# A nanobody against a DUF4258 domain-containing protein

The surface covered by this nanobody was a patch of strands and bordering loops on a bacterial DUF4258 domain-containing protein. Aromatic and aliphatic side chains lay at its middle, with positive charges around the rim. All structures and binding effects here were predictions from computer models of the interface, and nothing was measured.

Target sequence: MENDKRVRLFVDSAVRKELEQRRLSDEEIQRTISLSEKTGKKFVHPVTGHFLAGARQDKVTIWVEYAPREDGFDIYKAYQYRLEVFAWDLKTGNTRGD

Starting nanobody: QVQLVESGGGPVEAGGSLRLSCAASGRISSNYLLAWFRQAPGKEREFLSVLMWSGGMYSIADSVKGRFTMSRDPAKITVYLQMNGLKPEDTAVYYCAAREPVDIEFIDDPSAYYDWGQGTQVTVSS

Predicted complex (target, then binder):
């Protein structure tokens, strides 16, 4: 896409199992982190310092908790959040499922 | 819908500190976003900070990073804005706002928030 370089993901076995259960791909996670790193828009955990990135794809937002490391990112958690009835395109108006 | 009530504003001398509170009532989902904005006279609303209710993760606007911090108390369903090193240019009405998350792109856009408090006045004397 805008940058062809893939960010390297470091995922322990327990987290990998959860990602597979949720059917979240490395590509989705990489895209989500890349957006937040490019824009600087990310949340920070007040205790651990881990970041939370989010990226919307259609009616689902993918959330990723991560931290930078020397040659990539550690992945601590990722999940999907469905926005079907509450999604807004505020620049063009309400886009609820009509 | 979420109802929001701000408190803790008032007059303060330059260099001083205030802690604003925003008490929430109604339904709050785990991913609900609670944000602080301010509006100085003759200016548009300015984003200050946002907190995701689940886990208390937050983001702070660069303009106030280092001086303002955001936190929550889950037992009281309340978020806080701790403001240190206050300057006369911090004089404004401070608003709490809430929304369900759509994505991270619009967290700093006041038009993306549908639940707002009444505001609390902060006046910083020089």

Numbering runs sequentially along each chain rather than following an antibody scheme. At the start, the binder's CDR2 lay against the target's Phe43, Val44 and Leu52, while CDR3 reached from the target's Lys41 across to Trp63 and Tyr81. Every swap was made in the binder, on the best design so far, called the current lead.

## CDR1 and the charged rim

The first variant, Ser29Trp, enlarged a CDR1 residue that had no lasting contact with the target. Predicted binding was essentially unchanged. The tryptophan found no steady partner either, so its extra surface probably went unused.

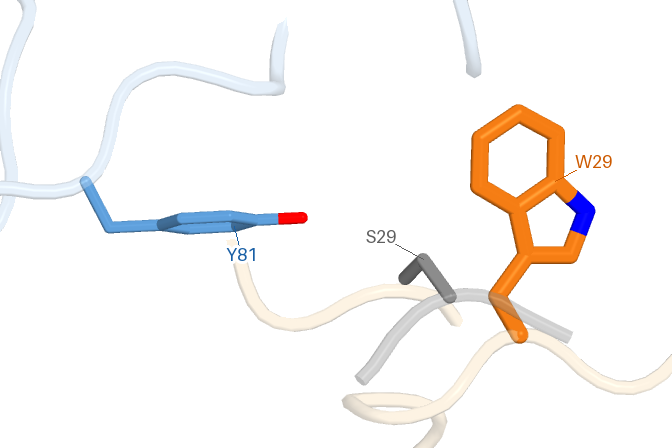
Ser29Trp near target Tyr81, with the old side chain in gray, the new one in orange and the target in blue. Throughout, dashed lines are the polar contacts of just the one model drawn; the text counts only contacts that most of the models share.

Asp108Ile replaced a CDR3 aspartate that formed a salt bridge with the target's Lys41. Predicted affinity fell sharply, and the binder could no longer be placed reliably. Isoleucine cannot pair with a charge, which suggested that the salt bridge helped anchor the loop.

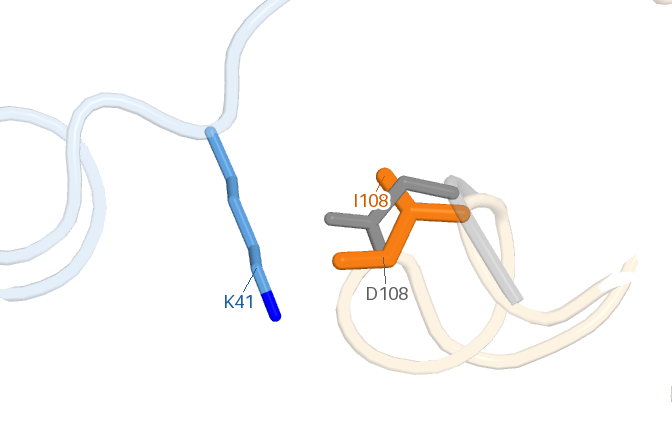
Asp108Ile beside target Lys41.

Back in CDR1, Asn31Ile changed a residue resting against the target's Tyr81. The variant came out level in the prediction. The binder shifted and the isoleucine kept no steady contact, so the asparagine's contribution appeared dispensable.

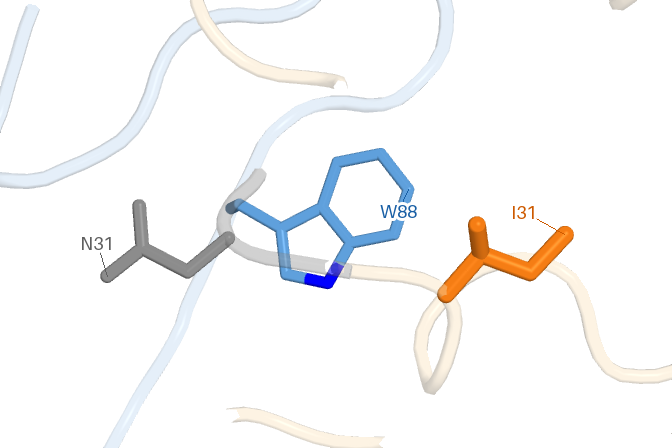
Asn31Ile with target Trp88, the old binder overlaid on the new pose.

## CDR2 and the neighboring CDR3 contacts

Leu51Asp put a charge at a CDR2 position with no regular target contact. Predicted binding was weaker, and the pose became uncertain. This position commonly faces a nanobody's own core, where a charge could unsettle the loop.

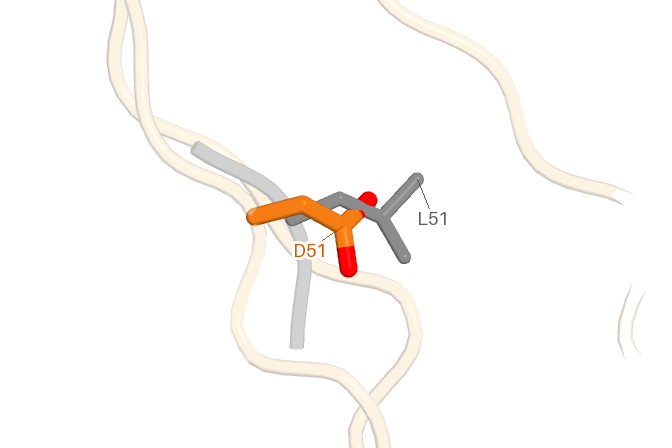
Leu51Asp, with no target residue close enough to be drawn.

Next came Tyr58Asp + Pro101Val. Tyr58 had touched the target's Val44 and Pro46 and shared a backbone hydrogen bond with Val44, while Pro101 had leaned on the target's Trp63 and Tyr81. The pair came out behind in the prediction, without a dependable pose. Either a charge beside nonpolar residues or the loss of proline's rigid ring could have been responsible.

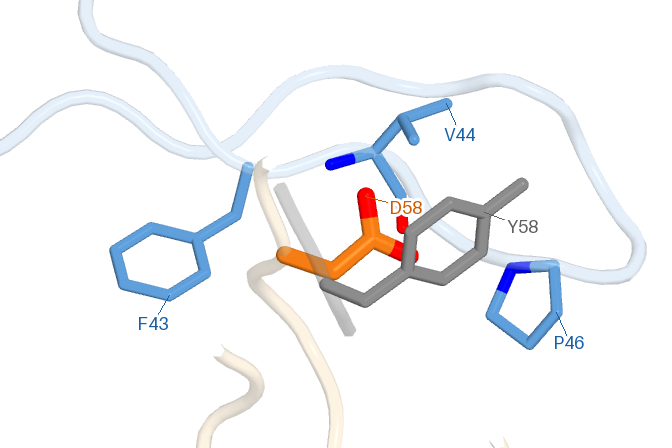
Tyr58Asp overlaid on the earlier pose, with target Phe43, Val44 and Pro46.

Tyr58Ala trimmed away the ring that lay against the target's Val44 and Pro46. Predicted affinity held steady. The backbone bond to Val44 survived, and elsewhere binder Asn31 gained a hydrogen bond to target Tyr79 and binder Tyr114 met target Arg96. The ring seemed expendable, although those gains may have offset its loss.

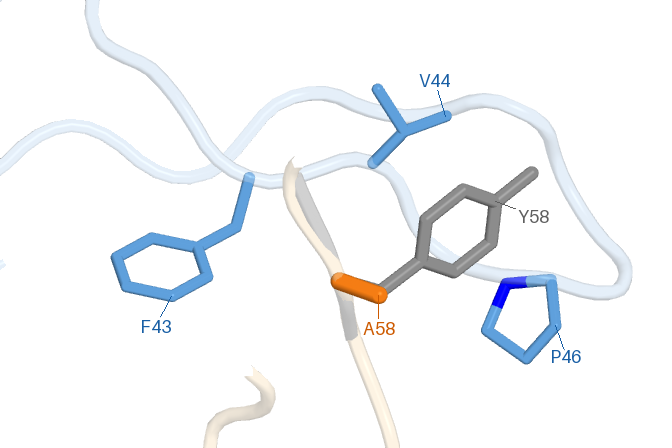
Tyr58Ala beside target Phe43, Val44 and Pro46.

Gly56Leu + Ile104Asp altered a glycine that grazed the target's Pro46 and an isoleucine nestled among the target's Lys41, Lys42, Phe43 and Gly54. Predicted binding weakened, and no trustworthy pose emerged. Burying a charge beside Phe43 would plausibly be costly, but the leucine might also have strained CDR2.

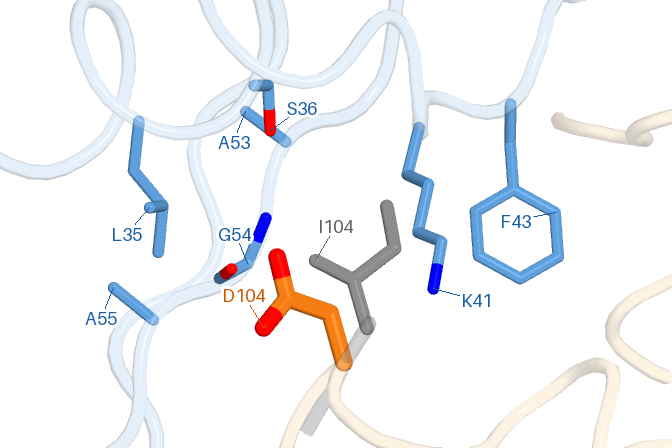
Ile104Asp overlaid on the earlier pose, with target residues including Lys41, Phe43, Ala53 and Gly54.

Gly56Ala + Glu100Arg changed the same glycine near Pro46, along with a glutamate hydrogen-bonded to the target's Tyr81. This variant finished about even in the prediction. Ala56 still only brushed Pro46, and in a shifted pose Arg100 lay against the target's Phe86. One contact may simply have replaced another.

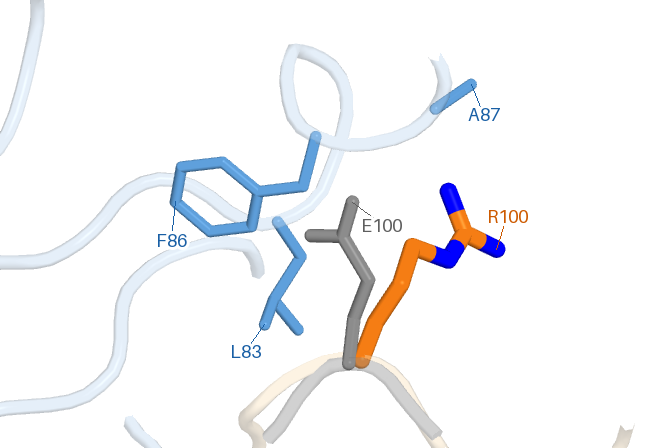
Glu100Arg with target Leu83, Phe86 and Ala87, the old binder overlaid on the new pose.

Tyr58Trp offered a larger ring where tyrosine had met the target's Val44 and Pro46. Predicted affinity hardly moved. Tryptophan kept only the backbone bond to Val44, just as alanine had, suggesting that the main chain mattered more here than the ring.

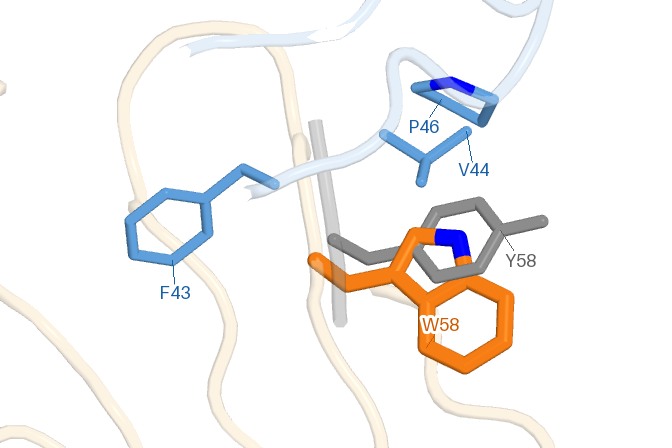
Tyr58Trp beside target Phe43, Val44 and Pro46.

## CDR3 and the strands around Gly54

Ile104Thr placed a smaller, polar side chain among the target's Lys41, Lys42, Phe43 and Gly54. Predicted affinity rose greatly, and this variant became the current lead. Threonine hydrogen-bonded to the backbone of Lys41 and Gly54, added a main-chain bond with Gly54, and fitted against Phe43, Ala53 and Trp63. Binder Asp103 meanwhile lost its packing against target Arg56.

Threonine is branched like isoleucine but carries a hydroxyl. It probably suited this site by satisfying backbone polar groups while keeping nonpolar contact, all without a charge.

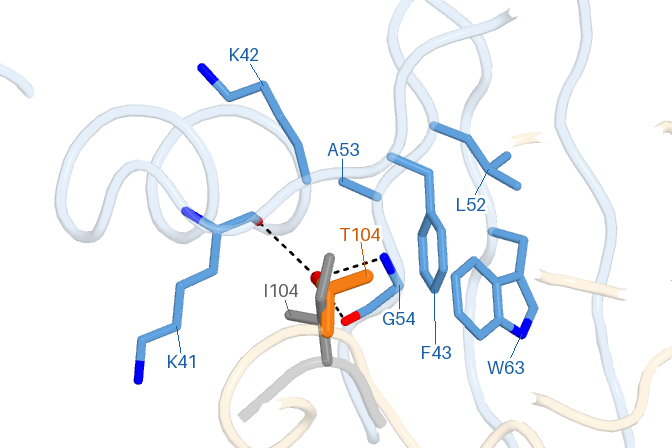
Ile104Thr among target residues including Lys41, Phe43, Ala53, Gly54 and Trp63.

With Thr104 carried forward, Leu51Phe + Ser111Phe changed a leucine that now skimmed the target's Phe43 and a serine with no steady partner. Predicted binding stayed much the same. Phe51 remained marginal and Phe111 engaged nothing consistently. That position 51 accepted phenylalanine but not aspartate fitted a need for hydrophobic character.

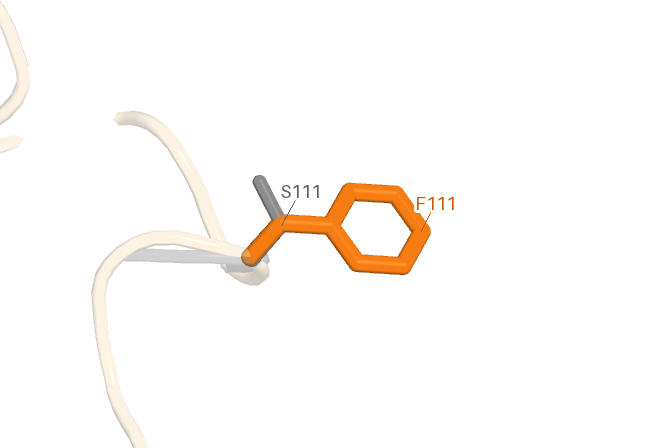
Ser111Phe, the old binder overlaid on the new pose, with no target residue close enough to be drawn.

Glu100Asp shortened a side chain that, in the current lead, lay against the target's Glu84 and hydrogen-bonded to its backbone despite their like charges. The variant came out behind in the prediction. Aspartate held no lasting contact. Since the long arginine had found a partner earlier, reach may have mattered more than charge.

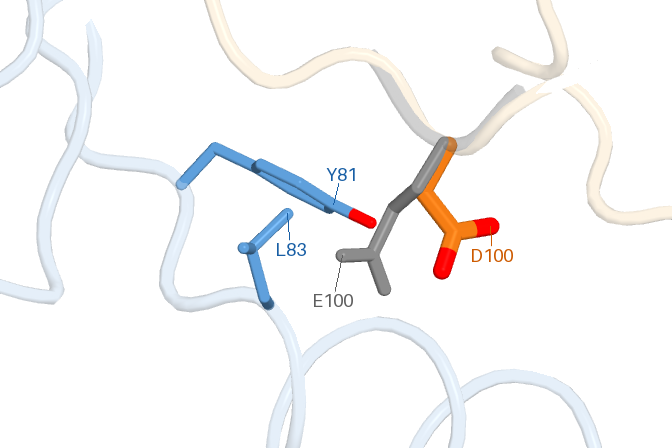
Glu100Asp with target Tyr81 and Leu83, the old binder overlaid on the new pose.

Gly55Arg + Thr104Pro replaced a glycine at the fringe of the target's His45 and Pro46, and the threonine bonded to Lys41 and Gly54. Predicted affinity was about unchanged. The binder shifted, Arg55 formed a salt bridge with target Glu65, and Pro104 sat against Gly54, Thr61 and Trp63 without threonine's hydrogen bonds.

Binder residues Met57, Tyr58 and Glu100 also gained contacts with target Phe51, Val44 and Tyr81, respectively. These additions may have balanced the lost bonds, but the current lead kept its threonine.

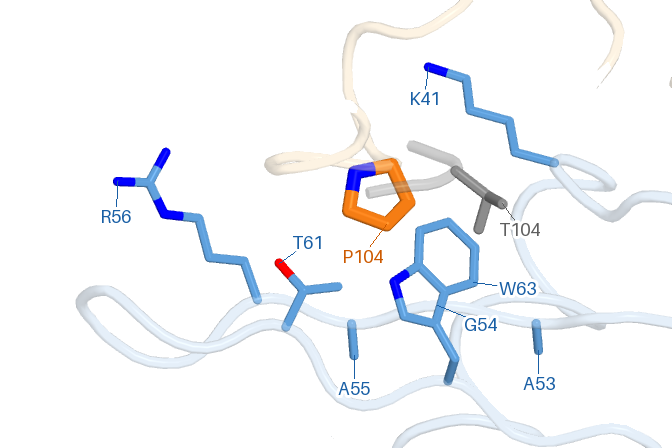
Thr104Pro among target residues including Lys41, Gly54, Thr61 and Trp63.

## The edges of the interface

In Tyr58Val + Arg99Trp, the tyrosine had touched the target's Pro46 and bonded to the Val44 backbone, while the arginine had no steady target contact. Predicted binding was far weaker. Yet Val58 kept the backbone bond, Trp99 grazed target Leu90, and binder Ser59, Glu100 and Asp103 gained contacts, so the contacts did not explain the drop. Earlier tolerance at position 58 cast suspicion on Trp99, though neither swap was tried alone.

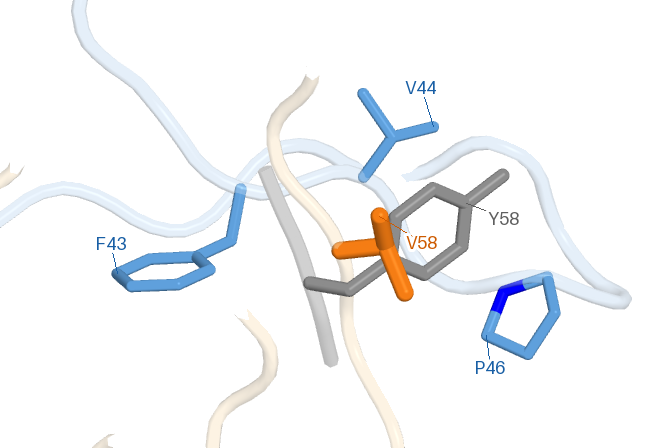
Tyr58Val beside target Phe43, Val44 and Pro46.

Tyr114Asp changed a CDR3 residue that had touched the target's Trp88 at the start but had no regular partner in the current lead. The prediction showed no real difference. Aspartate also stayed unengaged, so the position probably contributed little in this pose.

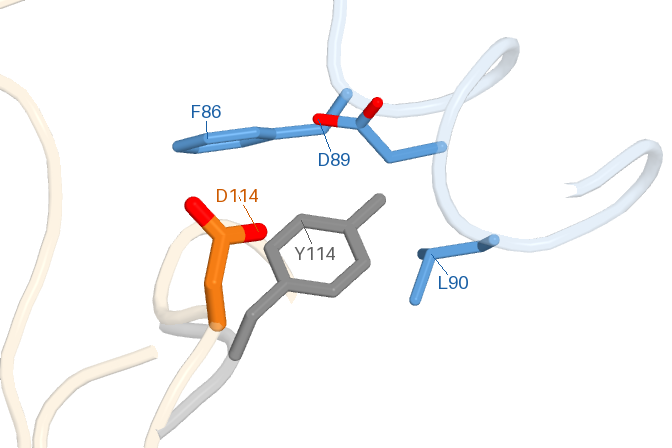
Tyr114Asp near target Phe86, Asp89 and Leu90.

Gly55Leu + Val102Arg replaced the glycine near the target's His45 and Pro46, and a valine that touched target Leu83 and made a backbone hydrogen bond to Thr61. The pair came out ahead in the prediction and became the current lead. Leu55 lightly brushed His45 and Leu52, while Arg102 kept valine's contacts and also lay against the target's Arg56.

Arginines can stack despite their like charges, and leucine may have added a little nonpolar cover. Neither swap could be credited separately.

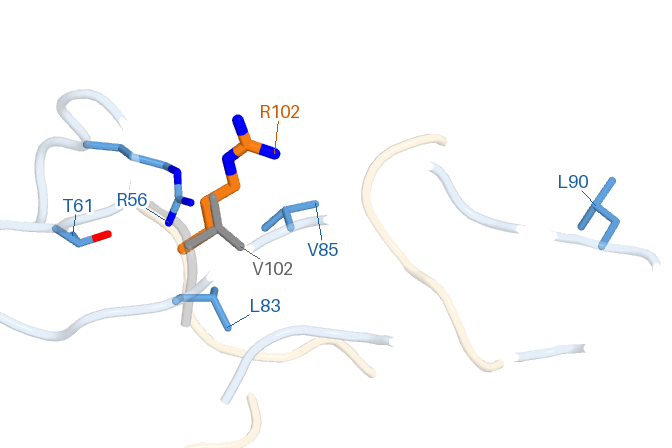
Val102Arg with target Arg56, Thr61, Leu83, Val85 and Leu90.

On that background, Asp103Asn + Tyr114Asn changed an aspartate loosely touching the target's Gly54, Arg56, Thr61 and Trp63, and a tyrosine now grazing its Val85 and Arg96. Predicted affinity fell steeply. The pose shifted, Asn103 only brushed Arg56, and Asn114 had no steady partner. Binder Met52, Glu100 and Pro101 lost their contacts with target Trp63, Leu83 and Tyr81, respectively.

Asp103 may have offset the neighboring positive charges of binder Arg102 and target Arg56. The earlier tolerance of Asp114 fitted that reading without proving it.

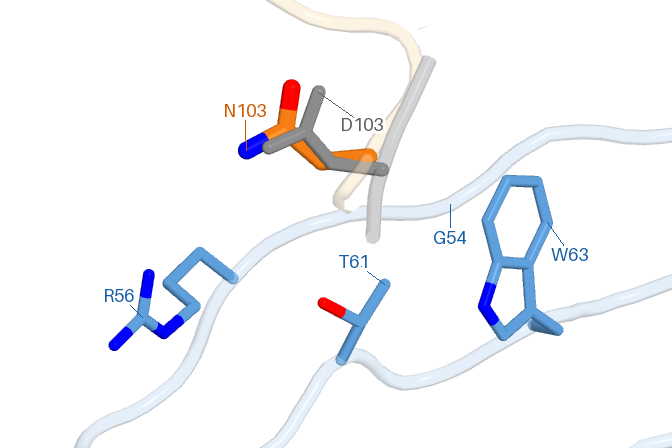
Asp103Asn near target Gly54, Arg56, Thr61 and Trp63.

## What this surface wants from a binder

The best design overall carried Gly55Leu + Val102Arg + Ile104Thr. It came out far ahead of the start in the prediction, with moderate confidence in its modelled interface.

Final nanobody: QVQLVESGGGPVEAGGSLRLSCAASGRISSNYLLAWFRQAPGKEREFLSVLMWSLGMYSIADSVKGRFTMSRDPAKITVYLQMNGLKPEDTAVYYCAAREPRDTEFIDDPSAYYDWGQGTQVTVSS

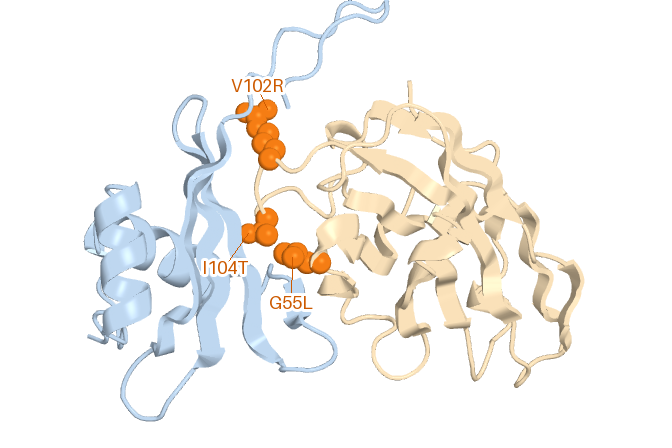
The final complex, with the target in pale blue, the binder in pale orange and the side chains that differ from the start as orange spheres.

The predictions favored a nonpolar center. Binder Leu33, Val50, Met52 and Met57 covered the target's Phe43, and Pro101 met its Trp63 and Tyr81, although none of these was varied alone. Binder position 58 bonded to target Val44 through its backbone and accepted alanine or tryptophan.

The clearest gain came from threonine at binder position 104, a small, uncharged side chain able to bond to the backbone of target Lys41 and Gly54. At the rim, the predictions favored Asp108 opposite target Lys41, a long side chain at position 100, and Leu55 together with Arg102. Binder Asp115 also paired with target Arg96 in the final model.

The predictions argued against removing the Asp108 salt bridge, shortening Glu100 to aspartate or putting aspartate at position 51. With less certainty, because they came in pairs, they discouraged aspartate at 58 or 104, valine at 101, leucine at 56, Val58 with Trp99, and Asn103 with Asn114. Large aromatic side chains at positions 29 and 111, where they found no target partner, brought no predicted benefit.